Biochemist: One tyrosine on our target, an HxlR-family transcriptional regulator from Bacillota, is ringed by the heavy-chain loops of an antibody Fv.

The target sequence: MKEKCDQYEVCPMVLVQKMLSGKWKILILWYLNYGVLRFNELQKQLPNVSQKVLSRQLQSMEEDGIIHREVYPTVPPRVEYSLTEVGKKLIPILEMMHGFGAEYLESHR

The starting Fv: VH: EVQLVESGAEVKKPGSSVKVSCKASGGSFRNSVITWVRQAPGQGLEWVGGFVPFLDKRNYAQKFQGRVTITADESTSTAYMELTSLTSEDTAVYYCARRDINEPPYFDPWGQGTLVTVSS VL: DIQLTQSPSSLSASVGDRVTITCQASQDIFNKLNWYQQKPGKAPNLLIYDSSKLHTGVPSRFRGSGSGTDFTFTISSLQPEDIATYYCQQLLGGPVTFGQGTRLEIK

Backbone model:
């Protein structure tokens, strides 16, 4: 089987690498698979992440179309994040990555 | 092995509430997504909601939003589902089921089911 | 929400027959489909996960296949104890959904 980047203007692996670049993006996707989360709920699960860093990574993910940001007009405004249909396509991949991590941890105890 | 044991059958009047318990033995409760699925007589399986302990997140099917509350007590490894404003359409067997976050996303095991009958 | 449509809704087959049940998803769910067996008066029991992987202790006459939107569940040689209702199920990133079920009878 021949899989080639040449049939595309951008190599798919280069695109995915850019899309997932960021210290927290993979974990954000992982947690959003378990429910719709607010900013502070995500921040609570991400150790030592600054509000500025988290905001920038969420914005990047929204621009890439893998998460959805919804604003509800409450006082104060409620902002929620969820996976888009495109973002859900990453979940099977993340499950394989989690499986690798578990095997690695078992073999390196 | 993980086992889920549910509370006993209940008979309720319309307009009242029911709270079903699901006690897990074995396994890690923190790694368990406890899910509630109901089945009306002669009907199929219907998801009600679930609880994700490590996120302290409760997810509810839209149909039940506002009438269902799912809670848990980690110290006793017990999950609860409370359904309010009962009608005869809520008559069903209510199952709890476990998804282990370290396994592929499936439900195993299931509780034995709790029959809730709503009649005047 | 991702809808799952099983076919047929019910069927009768003889012992030793090959039985096939299909499940169609309303959108691509990759291989993230599970199959459950439910005998009368009992809780559902997992048979197959991730489309084709046999759960521990499940007899090898049960088989699953498919990916994307079209999935197939097969019993290679029907046994009397296989009288049950069979459900497909998915939980890809959103609400959990089940197929409507397929009632299998021996005749």
């Amino acid at each position: 089987m021949k899989e080639k980047c040449d049939q595309y203007e951008v190599c798919p692996m280069v695109l995915v690498q850019k899309m997932l670049s960021g210290k927290w993006k993979i974990l954000i996707l992982w947690y959003l698979n378990y429910g719709v989360l607010r900013f502070n709920e995500l921040q609570k699960q991400l150790p030592n992440v600054s509000q500025k860093v988290l905001s920038r990574q969420l914005q990047s993910m929204e621009e890439d179309g893998i998460i959805h940001r919804e604003v509800y007009p409450t006082v104060p405004p409620r902002v929620e994040y969820s996976l888009t249909e495109v973002g859900k396509k990453l979940i099977p991949i993340l499950e394989m990555m989690h499986g690798f991590g578990a095997e690695y941890l078992e073999s390196h105890r | 092995e993980v086992q889920l044991v549910e509370s006993g059958a209940e008979v309720k009047k319309p307009g009242s509430s029911v709270k079903v318990s699901c006690k897990a033995s074995g396994g890690s409760f923190r790694n368990s997504v406890i899910t509630w699925v109901r089945q009306a007589p002669g009907q199929g399986l219907e998801w009600v909601g679930g609880f994700v302990p490590f996120l302290d997140k409760r997810n509810y099917a839209q149909k039940f939003q506002g009438r269902v509350t799912i809670t848990a007590d980690e110290s006793t490894s017990t999950a609860y589902m409370e359904l309010t404003s009962l009608t005869s359409e809520d008559t069903a067997v209510y199952y709890c089921a476990r998804r282990d976050i370290n396994e592929p996303p499936y439900f195993d095991p299931w509780g034995q089911g709790t029959l809730v009958t709503v009649s005047s | 929400d991702i809808q799952l449509t099983q076919s047929p809704s019910s069927l009768s087959a003889s012992v030793g027959d090959r039985v096939t049940i299909t499940c169609q998803a309303s959108q691509d769910i990759f291989n993230k489909l599970n199959w459950y067996q439910q005998k009368p008066g009992k809780a559902p029991n997992l048979l197959i996960y991730d489309s084709s992987k046999l759960h521990t202790g499940v007899p090898s006459r049960f088989r699953g296949s498919g990916s994307g939107t079209d999935f197939t569940f097969t019993i290679s040689s029907l046994q009397p104890e296989d009288i049950a209702t069979y459900y497909c199920q998915q939980l890809l990133g959103g609400p959990v959904t089940f197929g409507q079920g397929t009632r299998l009878e021996i005749k």

Structural biologist: That is Tyr34, numbering each chain sequentially. Every structure and binding verdict here comes from computation rather than experiment. Binder residues carry VH or VL; the rest are the target's.

Biochemist: What happens with VL p.Lys32Tyr and p.Gly94Trp? The lysine forms a salt bridge with Glu95, and the glycine grazes Lys88.

Structural biologist: The modelled interface deteriorates sharply, leaving no reliable pose. Lost charge pairing or added bulk could be responsible, but I cannot separate them.

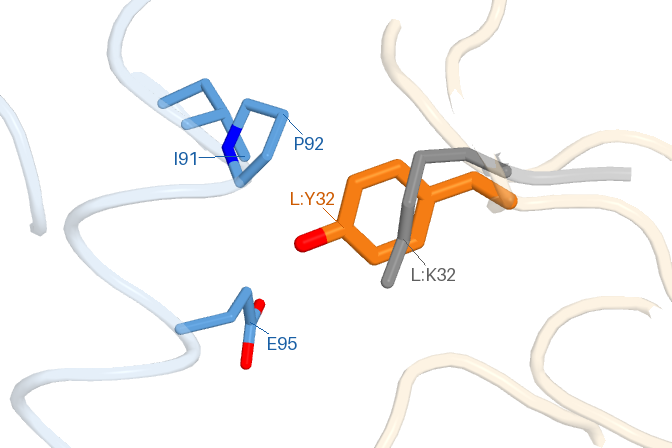
VL p.Lys32Tyr beside Ile91, Pro92 and Glu95, with the old side chain gray, the new orange and target residues blue. Throughout, dashed lines are the polar contacts of just the one model drawn; only those that persist from model to model count as bonds in the text.

Biochemist: And VL p.Gly94Trp with VH p.Ile101Val, whose isoleucine rests against Tyr34 from CDR-H3?

Structural biologist: That design is far inferior by the score. Valine offers the ring one carbon less, but without a dependable pose the cause stays open.

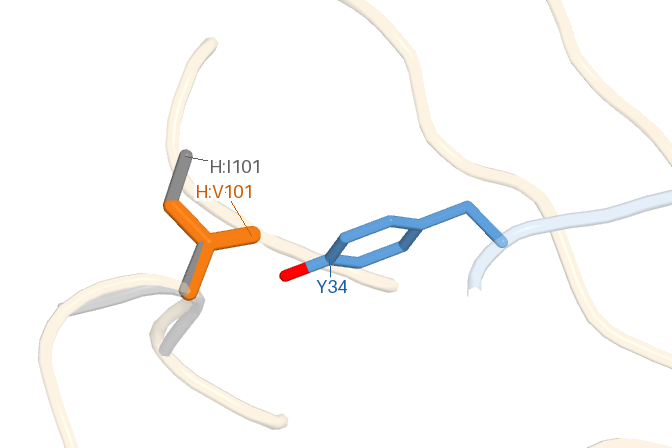
VH p.Ile101Val near Tyr34, overlaid on the parent's pose.

Biochemist: Suppose VL p.Gly94Trp comes with VL p.Leu91Ala, a CDR-L3 position lacking steady target contact?

Structural biologist: By the model, it is much less likely to bind, and its placement is uncertain. Tryptophan is common to all three designs, though never tested alone.

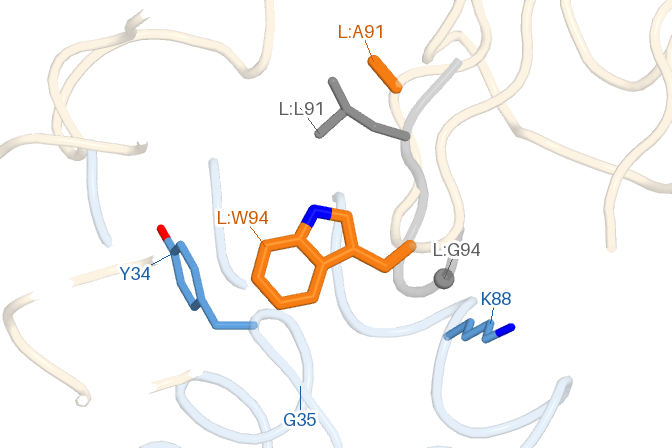
VL p.Gly94Trp and p.Leu91Ala near Tyr34, Gly35 and Lys88, overlaid on the parent's pose.

Biochemist: What about VH p.Val52Ile, p.Asn59Trp and p.Ile101Leu with VL p.Gly93Asn? The valine and isoleucine touch Tyr34, the asparagine hydrogen-bonds to its backbone, and the glycine's backbone bonds to Asn33.

Structural biologist: It is far inferior by the score, with no trustworthy pose. Three changes around one tyrosine may disturb a close fit.

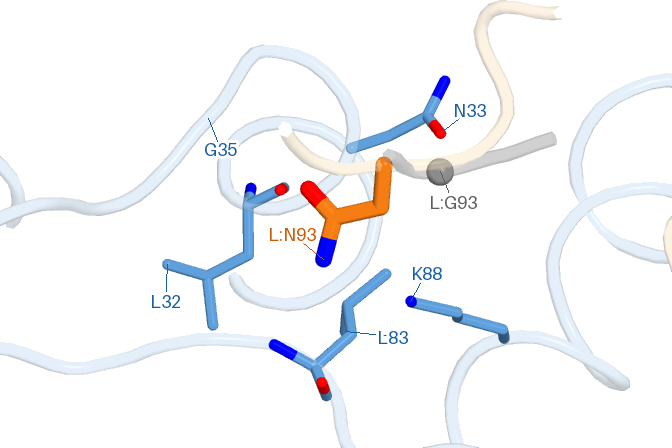
VL p.Gly93Asn with Leu32, Asn33, Gly35 and Lys88.

Biochemist: Take VH p.Val52Asp and p.Ile101Tyr, both at Tyr34, with VL p.Gly93Gln at Asn33 and VL p.Phe30Trp, whose phenylalanine lies on Lys89 and Pro92.

Structural biologist: The modelled interface deteriorates badly, and no convincing arrangement emerges. Burying a charge against an aromatic face is generally costly, though any of the four could contribute.

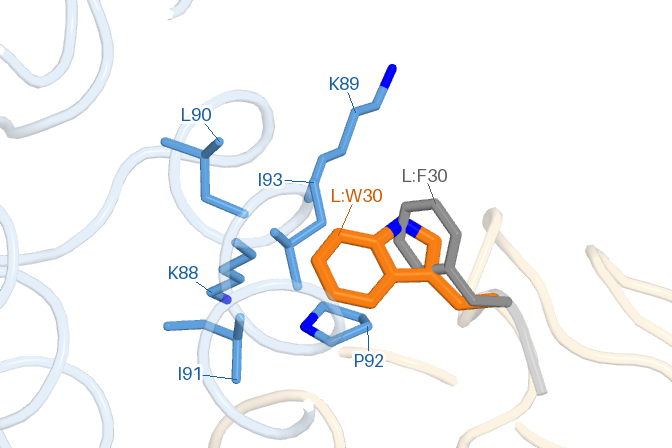
VL p.Phe30Trp near Lys88, Lys89 and Pro92, overlaid on the parent's pose.

Biochemist: How do VH p.Val33Ala, p.Leu55Ile and p.Asn59Tyr fare with VL p.Gly94Leu? All three VH residues contact Tyr34, the leucine also reaches Tyr31 and Gln45, and the glycine skims Lys88.

Structural biologist: The model makes binding much less likely and cannot place the Fv securely. The tyrosine's surroundings are again reshaped, perhaps too much. The starting Fv remains the parent sequence.

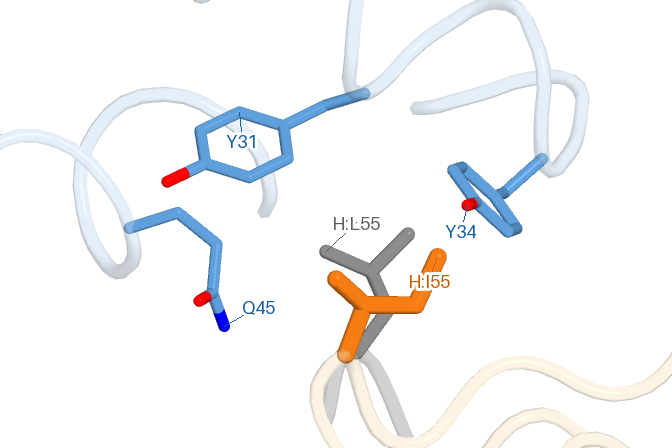
VH p.Leu55Ile near Tyr31, Tyr34 and Gln45, overlaid on the parent's pose.

Biochemist: And VH p.Lys57Ile with VL p.Pro95Leu? The CDR-H2 lysine touches Leu37 and hydrogen-bonds to the Val36 backbone; the proline has no lasting contact.

Structural biologist: The modelled interface improves greatly, and this becomes the parent sequence. VH Ile57 lies against Gly35, Leu37 and Glu41. VH Asp56 gains a salt bridge to Lys44, and VL Gly94 a backbone-to-backbone hydrogen bond with Asn33, while VL Leu92 eases off Ile91. Isoleucine plausibly suits the nonpolar patch at Leu37. VL Leu95 makes no steady contact, but replacing proline could relax CDR-L3, so neither change gets sole credit.

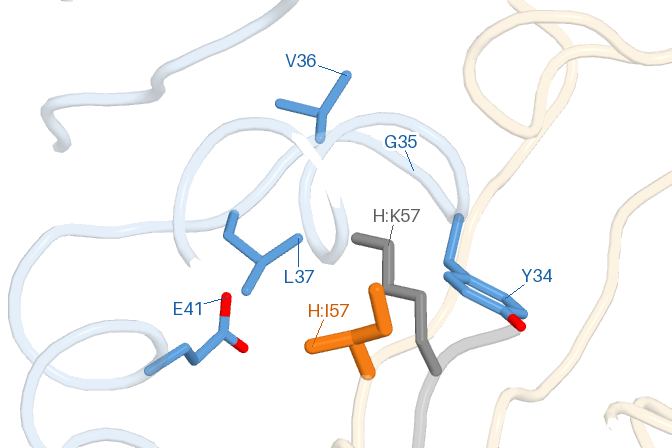
VH p.Lys57Ile with Gly35, Val36, Leu37 and Glu41.

Biochemist: Consider VH p.Phe54Tyr and p.Arg99Pro with VL p.Gln27Arg and p.Leu92Met. Both VH residues touch Tyr34, the phenylalanine also Tyr31. The glutamine meets Glu85, and the leucine brushes Asn33, Lys88 and Ile91.

Structural biologist: By the score it is far inferior to the new parent sequence, and the pose is unresolved. Proline might distort CDR-H3, but that is conjecture.

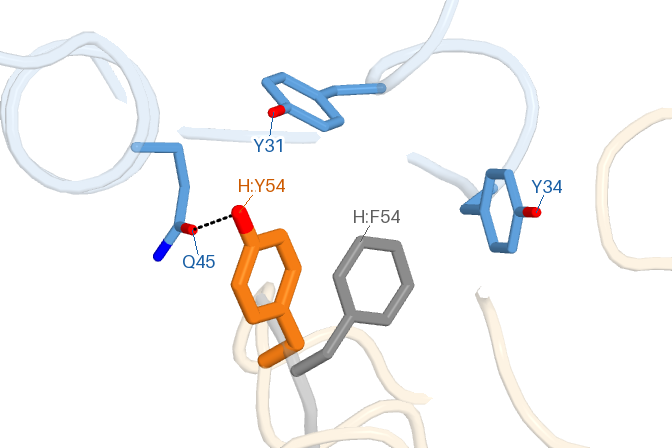
VH p.Phe54Tyr with Tyr31, Tyr34 and Gln45.

Biochemist: What of VH p.Leu55Met and p.Asp56Ser? The leucine contacts Tyr31, Tyr34 and Gln45; the aspartate pairs with Lys44.

Structural biologist: This design is less likely to bind, by the model. Methionine keeps those contacts and adds Leu37, but serine finds no steady partner. VH Val52 also loses Tyr34, and VH Ile57 loses Gly35. The missing salt bridge may have helped position the loop.

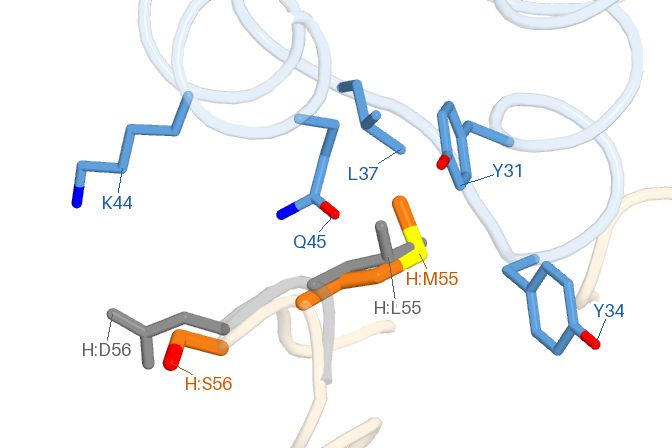
VH p.Leu55Met and p.Asp56Ser with Tyr31, Tyr34, Leu37, Lys44 and Gln45.

Biochemist: And VH p.Leu55Ile with p.Ile57Val, where the existing isoleucine covers Gly35, Leu37 and Glu41?

Structural biologist: The modelled interface deteriorates. VH Ile55 keeps Tyr31 and Gln45, adds Leu37 and a hydrogen bond from its backbone to Gln45, but leaves Tyr34. VH Val57 retains only Leu37, so it may be too short to fill the patch.

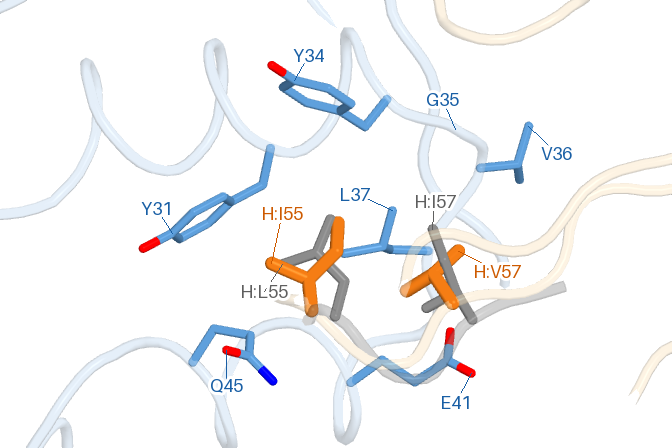
VH p.Leu55Ile and p.Ile57Val with Tyr31, Tyr34, Gly35, Leu37 and Gln45.

Biochemist: How about VL p.Leu91Gly and p.Gly93Ser? The leucine now grazes Asn33, to which the glycine's backbone hydrogen-bonds.

Structural biologist: The score is essentially unchanged, so the parent sequence stays. VL Gly91 has no steady contact, while VL Ser93 keeps the bond and adds another to the Asn33 backbone. VH Arg99 hydrogen-bonds to Tyr34, and VL Leu92 regains Ile91. Small residues seem tolerated here, though the extra contacts bring no evident gain.

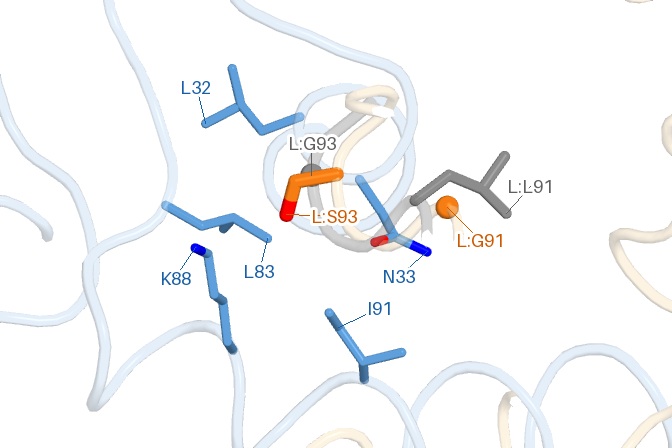
VL p.Gly93Ser and p.Leu91Gly with Leu32, Asn33, Lys88 and Ile91.

Biochemist: Then VH p.Asn59Val with VL p.Phe30Ser, p.Gly93Phe and p.Gly94Glu? The asparagine bonds to the Tyr34 backbone, the phenylalanine covers Lys88, Lys89 and Pro92, and both glycines bond to Asn33.

Structural biologist: Binding becomes far less likely in the model, with no credible pose. Valine cannot make that side-chain hydrogen bond and serine offers little packing surface, so several losses may combine.

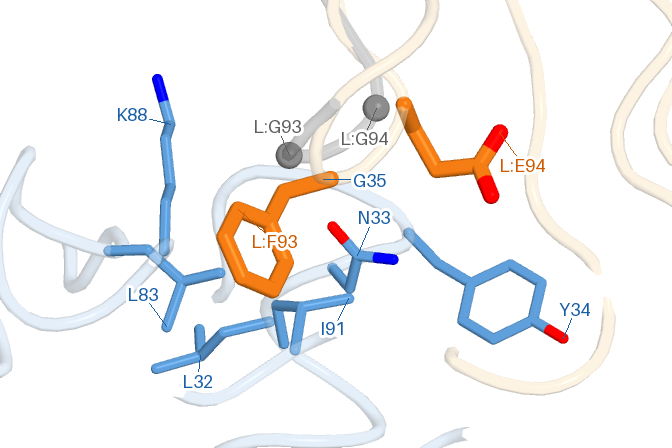
VL p.Gly93Phe and p.Gly94Glu near Asn33, Tyr34 and Lys88, overlaid on the parent's pose.

Biochemist: What follows from VH p.Ile101Tyr, at the Tyr34 contact, and VL p.Gly94Gln, at the backbone bond to Asn33?

Structural biologist: A steep deterioration of the modelled interface, without a settled pose. Every replacement of VH Ile101 has fared poorly, suggesting a snug fit, although each had companions.

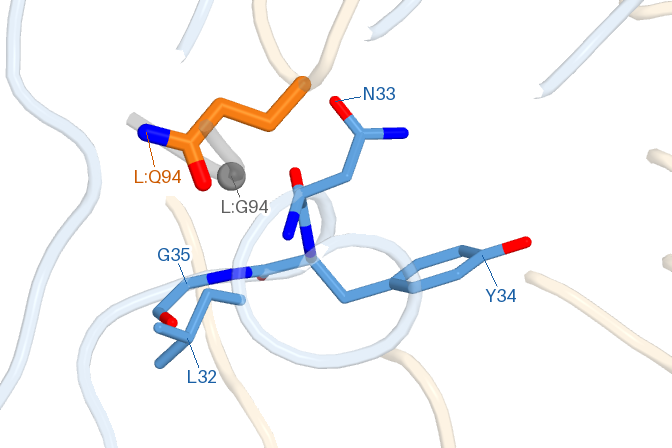
VL p.Gly94Gln with Leu32, Asn33, Tyr34 and Gly35.

Biochemist: Now VH p.Pro53Leu and p.Arg58Ala, neither steadily touching the target, with VL p.Lys32Tyr and p.Gly94Trp, at the Glu95 salt bridge and Asn33 backbone bond?

Structural biologist: This design is superior by the score and becomes the parent sequence. VL Tyr32 rests on Ile91, Pro92 and Glu95. VL Trp94 keeps the backbone bond and spreads over Tyr34, Gly35 and Val36, while VL Leu92 regains Ile91. The new VH residues still make no steady contact. VH Leu55 loses Tyr34, VL Phe30 loses Lys88, and VL Gly93 loses its Asn33 bond.

Broad aromatic packing probably outweighs those losses and the salt bridge. Yet the same VL pair fares badly in the starting Fv, so it apparently depends on the other CDR-H2 or CDR-L3 changes.

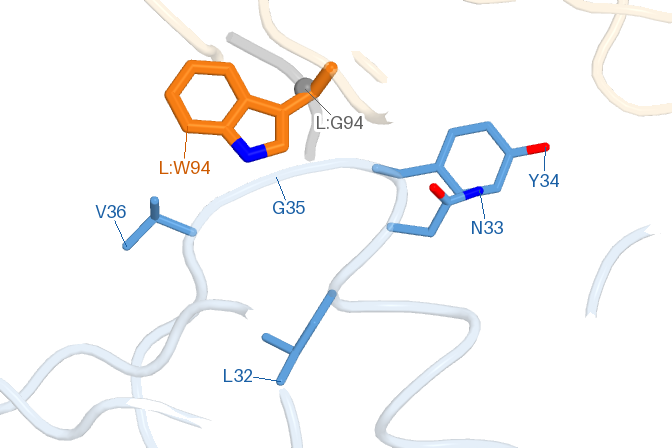
VL p.Gly94Trp with Asn33, Tyr34, Gly35 and Val36.

Biochemist: And VH p.Ile57Lys, whose isoleucine touches Gly35 and Leu37, with VL p.Phe30Tyr, p.Tyr32Asn and p.Trp94Met? The phenylalanine sits on Lys89 and Pro92, and the other two make the contacts you just described.

Structural biologist: It is much less likely to bind, by the model. VH Lys57 keeps Leu37 and pairs with Glu41, but the VH Asp56 bridge to Lys44 disappears. VL Tyr30 holds only Pro92, VL Asn32 hardly reaches it, and VL Met94 touches Asn33 and Tyr34 without the backbone bond. VH Leu55 trades Tyr31 for Tyr34, and VH Arg99 hydrogen-bonds to Tyr34. The new polar contacts apparently cannot replace the lost packing.

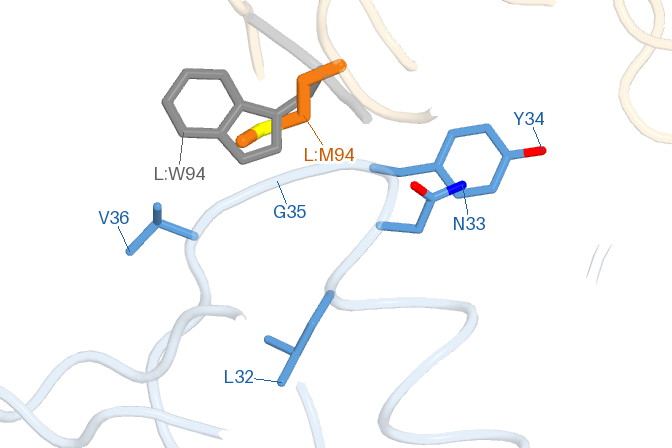
VL p.Trp94Met with Asn33, Tyr34, Gly35 and Val36.

Biochemist: Which design comes out best?

Structural biologist: The one carrying VH p.Pro53Leu, p.Lys57Ile and p.Arg58Ala with VL p.Lys32Tyr, p.Gly94Trp and p.Pro95Leu. It is far superior to the start by the score, with a confidently predicted interface.

Its sequence: VH: EVQLVESGAEVKKPGSSVKVSCKASGGSFRNSVITWVRQAPGQGLEWVGGFVLFLDIANYAQKFQGRVTITADESTSTAYMELTSLTSEDTAVYYCARRDINEPPYFDPWGQGTLVTVSS VL: DIQLTQSPSSLSASVGDRVTITCQASQDIFNYLNWYQQKPGKAPNLLIYDSSKLHTGVPSRFRGSGSGTDFTFTISSLQPEDIATYYCQQLLGWLVTFGQGTRLEIK

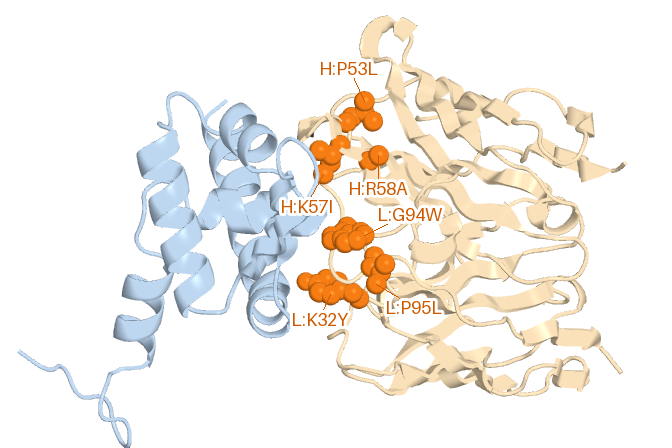
The final complex, with the target pale blue, the binder pale orange and side chains differing from the start as orange spheres.

Biochemist: So what does this target want?

Structural biologist: The predictions favor enclosing Tyr34 with nonpolar surface from VH Val33, Val52, Phe54 and Ile101, alongside VH Arg99, with VH Asn59 bonding to its backbone. In CDR-H2 they favor leucine at 55 against Tyr31, an acid at 56 facing Lys44, and isoleucine at 57 on Leu37. With those and the other retained changes, they favor aromatics at VL 30 and 32 along the helix around Pro92, and tryptophan at VL 94 across Tyr34 to Val36, its backbone bonded to Asn33.

They argue against remodelling the Tyr34 pocket, putting large residues at VL 93, or trading broad packing for polar contacts. Since no change is tested alone, these are preferences among combinations.